# Side-chain edits in a nanobody directed at a Slackia Hpt domain

A largely helical surface that mixes hydrophobic and charged side chains poses a chemical problem: a binder must displace water from the first kind without leaving the second buried and unpaired. The target here, an Hpt domain-containing protein from Slackia, presented such a surface to a 122-residue nanobody (VHH).

Target sequence: MANIKEALAGVADYDAAVERFMGSEAMYVRFLGKFVNDESYGKLVAAMDAGDAKSAFEAAHTLKGTSATLELTDVARATGPVVESLRAGDVEVARTVFPPLKSAYDQAMEVLRAL

Starting nanobody: QVQLQESGGGLVQPGGSLRLSCSASGSISGDYFMGWYRQALGKQRELVANIDPDGDAYYIDSVKGRFTISRDNAKNMVYLQMNSLKPEDTAVYFCNAIQMLSFPDPRFNNYWGQGTQVTVSS

Structure prediction before any mutation:
Amino acid sequence: MANIKEALAGVADYDAAVERFMGSEAMYVRFLGKFVNDESYGKLVAAMDAGDAKSAFEAAHTLKGTSATLELTDVARATGPVVESLRAGDVEVARTVFPPLKSAYDQAMEVLRAL
Amino acid sequence: QVQLQESGGGLVQPGGSLRLSCSASGSISGDYFMGWYRQALGKQRELVANIDPDGDAYYIDSVKGRFTISRDNAKNMVYLQMNSLKPEDTAVYFCNAIQMLSFPDPRFNNYWGQGTQVTVSS
């Protein structure tokens, strides 16, 4: 099994996360597993495709919160502009700032699923 | 609210053994992550061992092979068997319970015991 810290290099701030989870890598890994199964990203994509700014906002806001808590720093950072566009009700702007989020999310998920 | 009470601390010589017990005031069956932390004088509290709801145990490197955490959900008890004790194990040991409420909300209930002193001295 690969070292968890090394496996997460480039997608997560491992040290900050383990500190937040009270020094417990086991807790952090358990929550990362829950993130892999979380529907927020899929709901965000579906809502943007449907032009449903309210549903998209709720999904994006949840994704930003969960990714930030898990120190998935690129995902959290890239979700911010999407959340703010959708707060303003502007799905078209959200779509223009979405590609960095897709890239960060796909990269994180590839790593998390291999754990 | 879960209340935790530790027992079993004391003074032992290097190489000795102690068994810490933690009694919970409610069911710890289900979604509880149980653990033992310790705080030596002048240091930050650190994880020693924890055991997840499925019974999988984790230990910090300095205690692996010497300490064993276990849980008895029927009795609402958690134990830390400490063997081959060293002076650097001297600390106040705290029982900890974390109830995982939900995901994606990362907030969880976090309960601490009052601590029990372990002193390893020749």
């Amino acid at each position: 099994m690969a070292n968890i810290k090394e496996a997460l290099a480039g997608v997560a701030d491992y040290d900050a996360a383990v500190e937040r989870f009270m020094g417990s890598e086991a807790m952090y890994v358990r929550f990362l597993g829950k993130f892999v199964n979380d529907e927020s990203y899929g709901k965000l994509v579906a809502a943007m495709d449907a032009g449903d700014a309210k549903s998209a906002f709720e999904a994006a806001h949840t994704l930003k919160g969960t990714s930030a808590t898990l120190e998935l720093t690129d995902v959290a950072r890239a979700t911010g502009p999407v959340v703010e566009s959708l707060r303003a009700g502007d799905v078209e702007v959200a779509r223009t700032v979405f590609p960095p989020l897709k890239s960060a999310y796909d990269q994180a998920m590839e790593v998390l699923r291999a754990l | 609210q879960v209340q935790l009470q530790e027992s079993g601390g004391g003074l032992v010589q290097p190489g000795g053994s102690l068994r810490l017990s933690c009694s919970a005031s409610g069911s710890i069956s289900g979604d509880y992550f149980m653990g033992w932390y310790r705080q030596a004088l002048g240091k930050q509290r650190e994880l020693v061992a924890n055991i997840d709801p499925d019974g999988d145990a984790y230990y910090i490197d300095s205690v692996k092979g010497r300490f064993t955490i276990s849980r008895d959900n029927a009795k609402n008890m958690v134990y830390l068997q400490m063997n081959s004790l060293k002076p650097e194990d001297t600390a106040v040991y705290f029982c900890n319970a974390i109830q995982m409420l939900s995901f994606p909300d990362p907030r969880f209930n976090n309960y601490w015991g009052q601590g029990t002193q372990v002193t390893v001295s020749s």

All structures and changes in binding were computed, not measured. Numbering is sequential along each chain and follows no antibody scheme. Edited residues always belong to the binder, and each variant was made from and compared with the parent sequence, the best design up to that point.

## Pro53→Ser/Pro104→Ser

Serine replaced prolines in CDR2 and CDR3 of the starting nanobody, which had no reliable placement on the target. Predicted binding after these edits was far better than that of the parent sequence, and both were kept. Ser53 hydrogen-bonded to target Arg30, while Ser104 only grazed target Thr62 and Thr66. The new bond, greater backbone freedom or both may have let the loops settle.

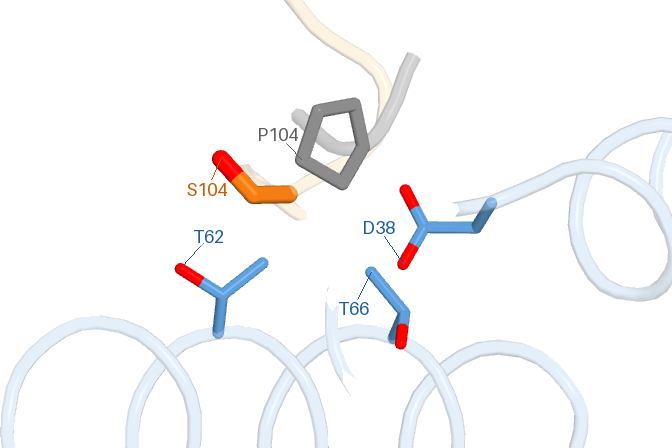
Pro104→Ser is shown with the old side chain in gray, the new one in orange, and target Asp38, Thr62 and Thr66 in blue. In every panel, a dashed line is a polar contact in that particular model; the description keeps to bonds found in a majority of the models.

## Ile98→Val/Met100→Leu/Phe108→Met

In CDR3, Ile98, Met100 and Phe108 lay against target Met27, Phe31 and Phe21, respectively. The model expected binding to rise, and the edits were carried forward. Val98 reached target Met22 as well as Met27, and Leu100 met Arg30 as well as Phe31, although Met108 made only glancing contacts. Together, the reshaped hydrophobic side chains probably fitted the surface more closely.

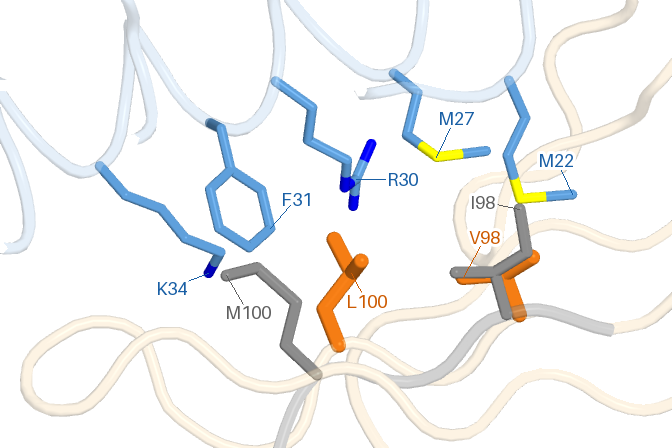
Met100→Leu and Ile98→Val are shown with target Met22, Met27, Arg30, Phe31 and Lys34.

## Asp31→Ser/Val98→Thr

Asp31 of CDR1 formed salt bridges with target Arg30 and Lys34, and Val98 rested on target Met22 and Met27. In this variant, the modelled association was far weaker than in the parent sequence, which was retained. No credible complex emerged. Removing a charge partner while setting a hydroxyl beside methionines plausibly compromised both polar and nonpolar contacts.

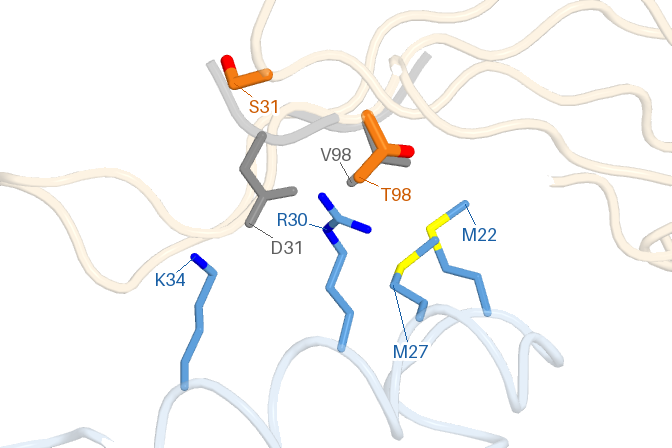
Val98→Thr and Asp31→Ser are laid onto the parent pose beside target Met22, Met27, Arg30 and Lys34.

## Tyr58→Ser/Val98→His/Ser104→Glu

Tyr58 of CDR2 covered target Ala26, Val98 contacted Met22 and Met27, and Ser104 skimmed Thr62 and Thr66. The predicted outcome was a loss of binding, and the edits were dropped. Ser58 scarcely reached Ala26, His98 kept only Met27, and Glu104 brushed target Phe31 and Thr69. Poorer packing apparently outweighed a new contact between binder Pro106 and target Arg20.

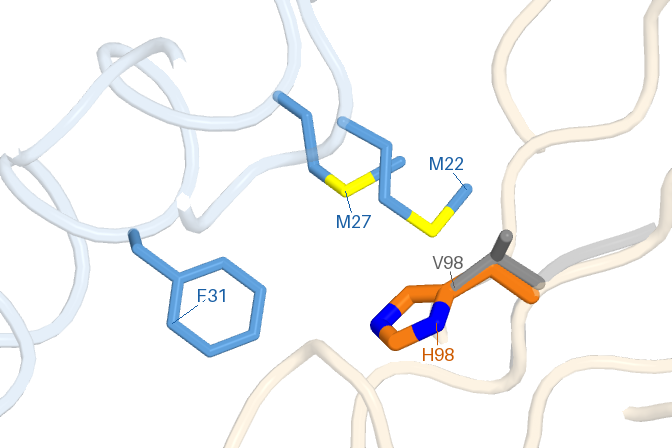
Val98→His is shown with target Met22, Met27 and Phe31.

## Phe33→Ile/Asp52→Asn

Phe33 of CDR1 sat on target Ala26, Met27 and Arg30, and Asp52 of CDR2 formed a salt bridge with that arginine. The edits were computed to destabilize the complex greatly and were discarded. The nanobody adopted a different pose, with Ile33 on target Phe21, Met22 and Met27, and Asn52 on Met22. Losing both ring and charge may have released its hold on Arg30.

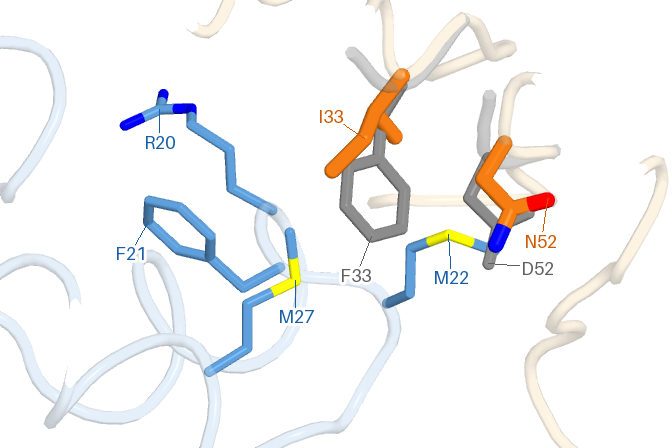
Phe33→Ile and Asp52→Asn are shown near target Arg20, Phe21, Met22 and Met27, with the parent laid onto the new pose.

## Val98→Thr/Ser104→Thr

Val98 adjoined target Met22 and Met27, whereas Ser104 hardly met Thr62 and Thr66. The edits amounted to a large predicted loss for binding and were rejected. The nanobody could not be placed reliably. Both variants containing Thr98 behaved this way, suggesting that a hydroxyl suited the methionine patch poorly, although neither isolated that edit.

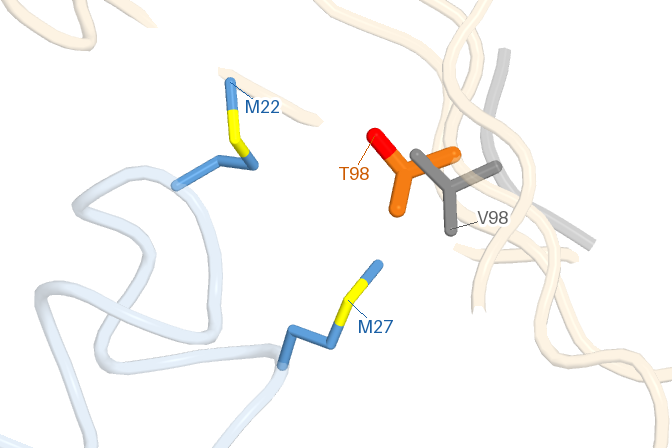
Val98→Thr is shown with target Met22 and Met27.

## Ser104→Pro/Pro106→Leu

In CDR3, Ser104 lightly touched target Thr62 and Thr66, and Pro106 leaned on Thr69. Computed binding after these edits was better than that of the parent sequence, and both were adopted. The restored Pro104 packed against Thr62 and Thr66, while Leu106 spanned target Phe31, Thr69 and Leu70. Binder Leu100 and Met108 also gained packing on target Lys34 and Phe31, respectively. Broader nonpolar burial was the likely benefit, and proline at 104 was evidently compatible with this interface.

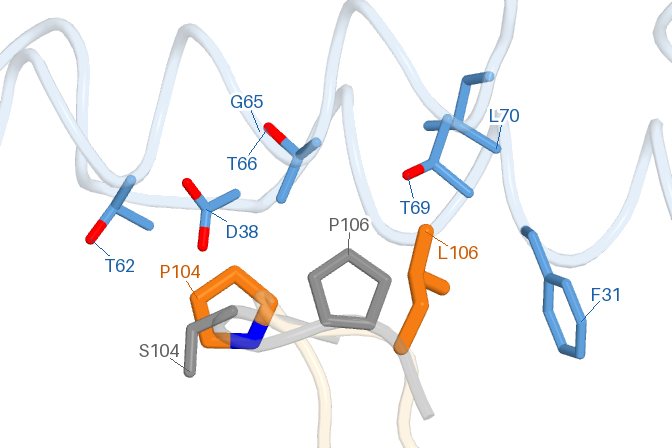
Pro106→Leu and Ser104→Pro are shown with target residues including Phe31, Thr62, Thr66, Thr69 and Leu70.

## Phe33→Ile/Leu100→Asp/Phe103→Tyr

Phe33 contacted target Ala26, Met27 and Arg30; Leu100 met Phe31 and Lys34; and Phe103 of CDR3 lay against Lys34, Phe35 and Asp38. The model expected binding to fall sharply, so the parent sequence stood. No dependable pose was found. A carboxylate beside target Phe31 could have been costly to desolvate, but either aromatic edit may also have contributed.

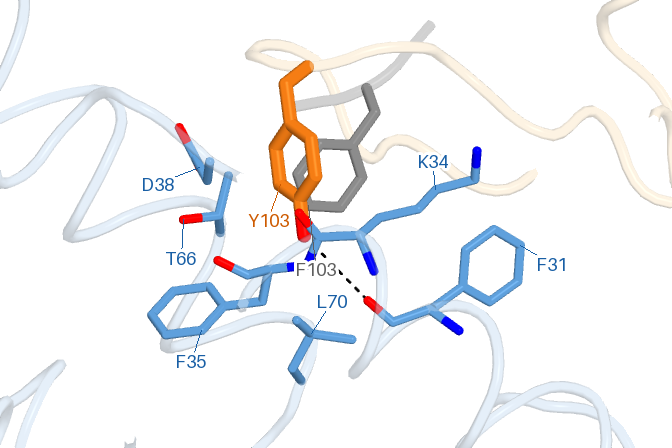
Phe103→Tyr is shown with target Phe31, Lys34, Phe35, Asp38, Thr66 and Leu70.

## Asp31→Phe/Asp54→His/Tyr58→Arg

Asp31 paired with target Arg30 and Lys34, Asp54 of CDR2 paired with Arg30, and Tyr58 touched Ala26. This variant's predicted association was far weaker than that of the parent sequence, and it was set aside. Its binding geometry remained uncertain. Removing two negative charges and adding a positive one probably worked against this basic part of the target.

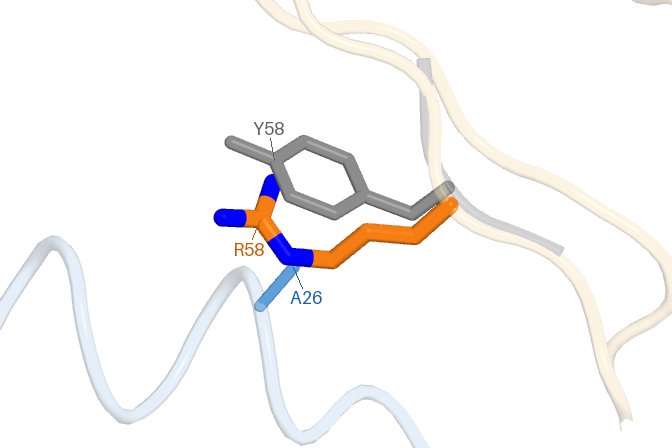
Tyr58→Arg is laid onto the parent pose beside target Ala26.

## Leu106→Ala/Asn110→Asp

Leu106 covered target Phe31, Thr69 and Leu70, and Asn110, also in CDR3, touched Met22. The computed outcome was a large loss of binding, and neither edit was kept. Without a trustworthy pose, the cause could only be surmised: alanine would cover less hydrophobic surface, and aspartate would bring charge next to a methionine.

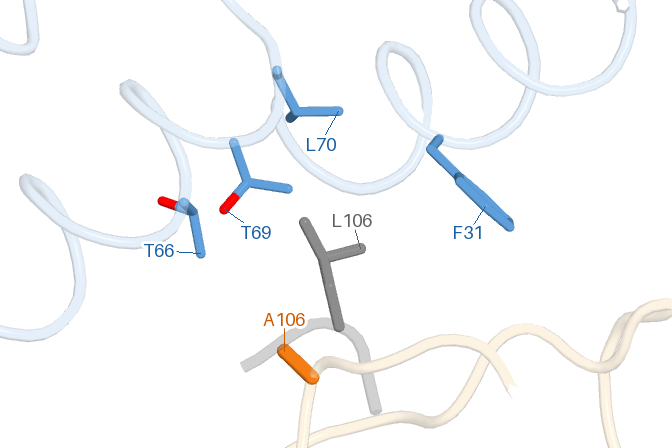
Leu106→Ala is laid onto the parent pose beside target Phe31, Thr66, Thr69 and Leu70.

## Asp52→Pro/Asn96→Ser/Asn110→Val

Asp52 formed a salt bridge with target Arg30, while in CDR3 Asn96 grazed target Met22 and Asn110 rested on it. The edits were predicted to destabilize the complex and were dropped. Pro52 scarcely met Arg30, Ser96 had no persistent contact, and Val110 stayed on Met22. Binder Asp31 and Leu100 both lost packing on target Lys34, and Asp31 also on Arg30. New CDR3 contacts elsewhere seemingly failed to offset these losses and the missing salt bridge.

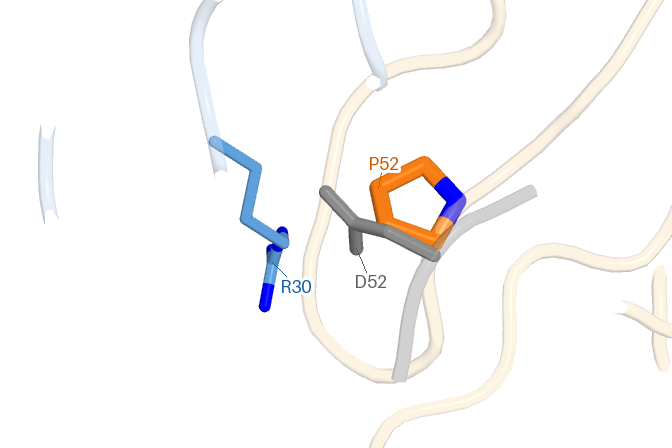
Asp52→Pro is shown with target Arg30.

## Pro104→Thr/Leu106→Trp

Pro104 lay on target Thr62 and Thr66, and Leu106 on Phe31, Thr69 and Leu70. The edits represented a predicted gain for binding and entered the parent sequence. Thr104 retained Thr62, while Trp106 kept Phe31 and Thr69 and exchanged Leu70 for target Phe21. An indole bridging two phenylalanines offered a plausible explanation, though its contribution was not separated from that of Thr104.

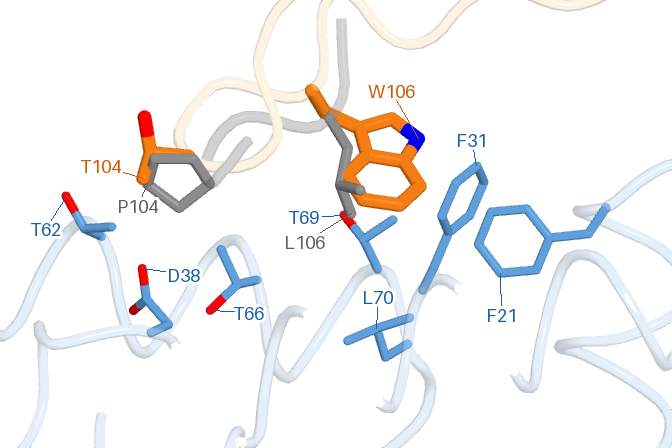
Leu106→Trp and Pro104→Thr are shown with target residues including Phe21, Phe31, Thr62, Thr69 and Leu70.

## Leu100→Ala/Thr104→Pro

Leu100 contacted target Phe31 and Lys34, and Thr104 contacted Thr62. Modelled binding after these edits was far worse than that of the parent sequence, which was retained. Ala100 reached only Phe31, Pro104 stayed on Thr62, and binder Phe103 lost target Leu70. Since proline had been accommodated at 104 earlier, the shortened side chain at 100 was the likelier cause.

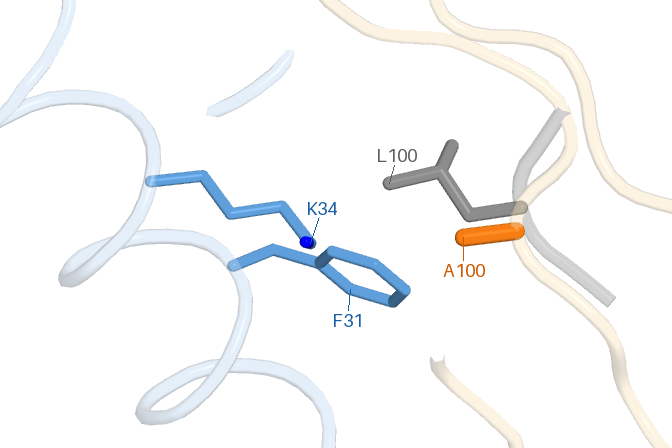
Leu100→Ala is shown with target Phe31 and Lys34.

## Asp54→Phe/Trp106→Tyr

Asp54 was paired with target Arg30, and Trp106 lay across Phe21, Phe31 and Thr69. The model expected binding to fall steeply, and the edits were rejected. No well-defined complex was obtained. The loss of a salt bridge, the smaller ring at 106, or both may have been responsible.

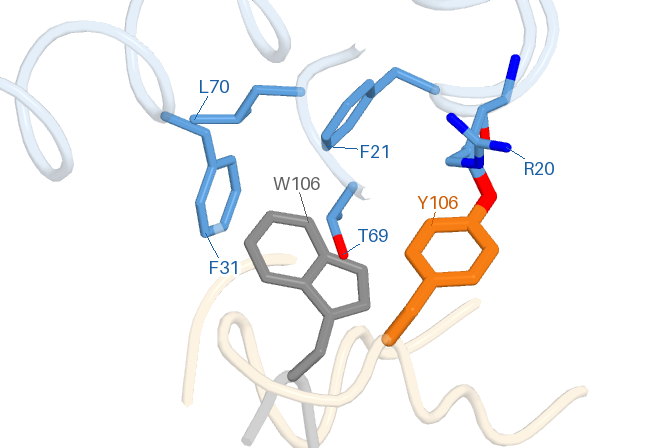
Trp106→Tyr is shown with target Arg20, Phe21, Phe31, Thr69 and Leu70.

## Asn50→Gln/Phe103→Tyr

Asn50 of CDR2 hydrogen-bonded to target Ser24, and Phe103 nestled among target Lys34, Phe35, Asp38, Thr66 and Leu70. In this variant, the computed association was weaker than in the parent sequence, and neither edit was kept. Gln50 preserved the hydrogen bond, but Tyr103 retained only Lys34. Binder Asp31 and Trp106 lost packing on target Lys34 and Phe21, respectively. The added hydroxyl may have prevented the ring from seating fully.

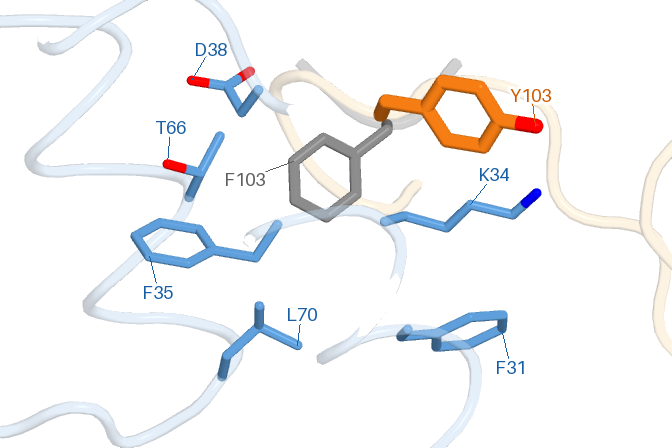
Phe103→Tyr is shown amid target Phe31, Lys34, Phe35, Asp38, Thr66 and Leu70.

## Tyr58→Asn/Thr104→Ser

Tyr58 rested on target Ala26, and Thr104 on Thr62. The predicted outcome was no real change in binding, so the parent sequence stood. Asn58 still contacted Ala26, and Ser104 brushed target Thr62 and Thr66. Neither the aromatic ring nor the threonine methyl appeared essential.

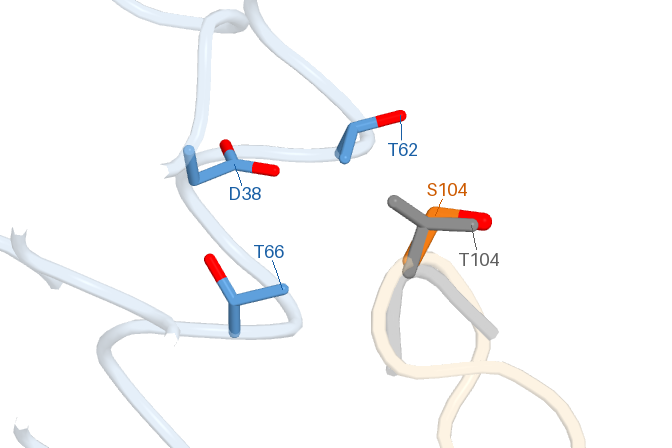
Thr104→Ser is shown with target Asp38, Thr62 and Thr66.

## Phe33→Trp/Tyr58→Asn

Phe33 covered target Ala26, Met27 and Arg30, with Tyr58 also on Ala26. The edits destabilized the modelled complex and were discarded. Trp33 kept Met27 and Arg30 but traded Ala26 for target Phe31, while Asn58 remained on Ala26. Because Asn58 had just been tolerated, the bulkier ring at 33 was the more probable liability.

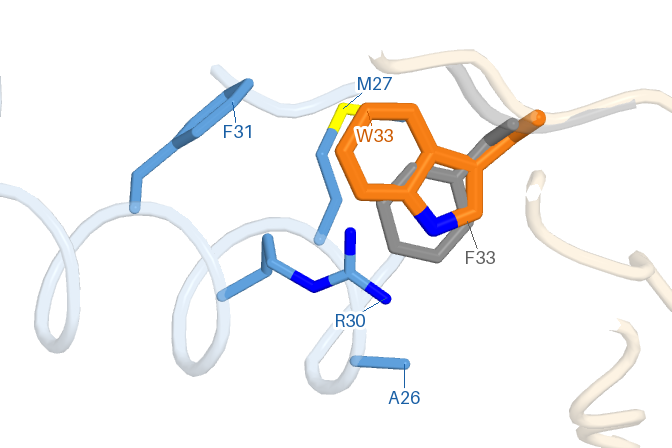
Phe33→Trp is shown with target Ala26, Met27, Arg30 and Phe31.

## Asp52→Ile/Ser53→Gly/Tyr58→Val

Asp52 and Ser53 held target Arg30 through a salt bridge and a hydrogen bond, and Tyr58 touched Ala26. The edits amounted to a large predicted loss for binding and were not adopted. Ile52 lay against Ala26 and Arg30, Gly53 hardly reached Arg30, and Val58 kept Ala26. Binder Phe33 gained target Phe31, but the salt bridges from binder Asp31 to Lys34 and Asp54 to Arg30 disappeared. Nonpolar contact apparently could not replace an interdependent polar network.

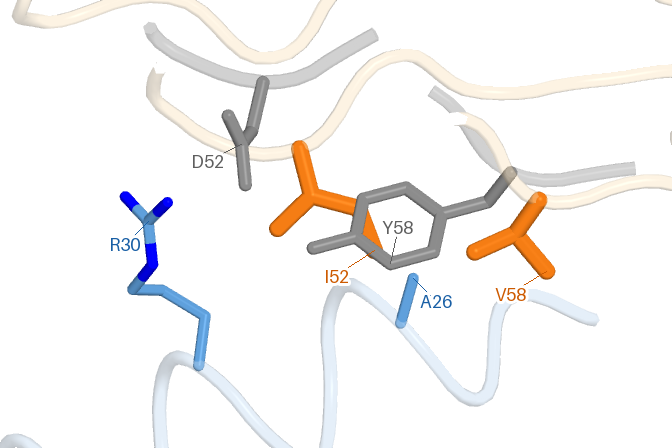
Asp52→Ile and Tyr58→Val are shown with target Ala26 and Arg30.

## Phe33→Met/Asp54→Trp

Phe33 sat against target Ala26, Met27 and Arg30, and Asp54 paired with Arg30. Predicted binding after these edits was far worse than that of the parent sequence, which was retained. The model found no convincing placement. Replacing a rigid ring with a flexible chain, and a carboxylate with a bulky indole, plausibly disrupted the fit around Arg30.

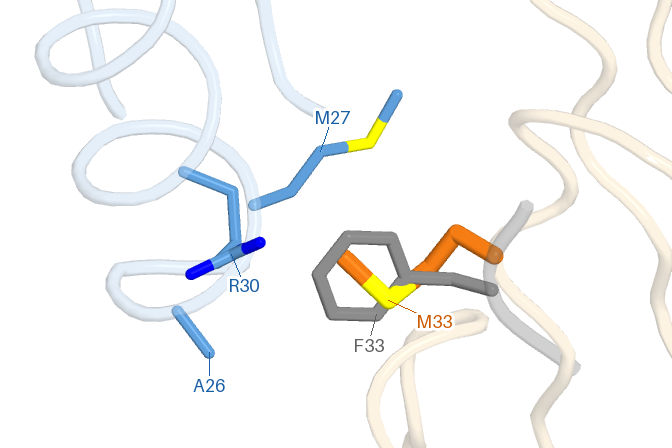
Phe33→Met is shown with target Ala26, Met27 and Arg30.

## The resulting design and the target's preferences

The best design overall was the Pro104→Thr/Leu106→Trp variant, which had a confidently modelled interface and far better predicted binding than the starting nanobody. Its net edits were Pro53→Ser/Ile98→Val/Met100→Leu/Pro104→Thr/Pro106→Trp/Phe108→Met.

Final nanobody: QVQLQESGGGLVQPGGSLRLSCSASGSISGDYFMGWYRQALGKQRELVANIDSDGDAYYIDSVKGRFTISRDNAKNMVYLQMNSLKPEDTAVYFCNAVQLLSFTDWRMNNYWGQGTQVTVSS

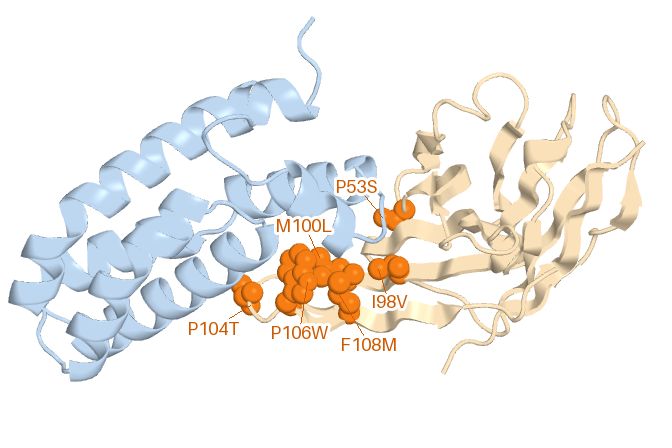
The whole final complex is shown with the target in pale blue, the binder in pale orange, and side chains that differ from the start as orange spheres.

The predictions favored an acidic, hydrogen-bonding cluster around target Arg30, made of binder Asp31, Asp52, Ser53 and Asp54, with Asp31 also pairing with target Lys34. Beside it, they favored closely fitted hydrophobic side chains: binder Phe33 on target Ala26, Met27 and Arg30; Val98 on Met22 and Met27; Leu100 on Phe31 and Lys34; Phe103 reaching Phe35 and Leu70; and a large residue at 106, with tryptophan spanning Phe21 and Phe31. Binder Tyr37 and Trp112 supported the interface at target Met22, as did Leu47 and Asn50 at target Ser24. Binder positions 58 and 104 appeared more permissive.

The predictions disfavored variants that removed any of the cluster's aspartates, put polar groups at 98, 100 or 103, shortened 100 or 106 to alanine, or replaced Phe33. Because every variant combined edits, these preferences for individual positions remain inferences.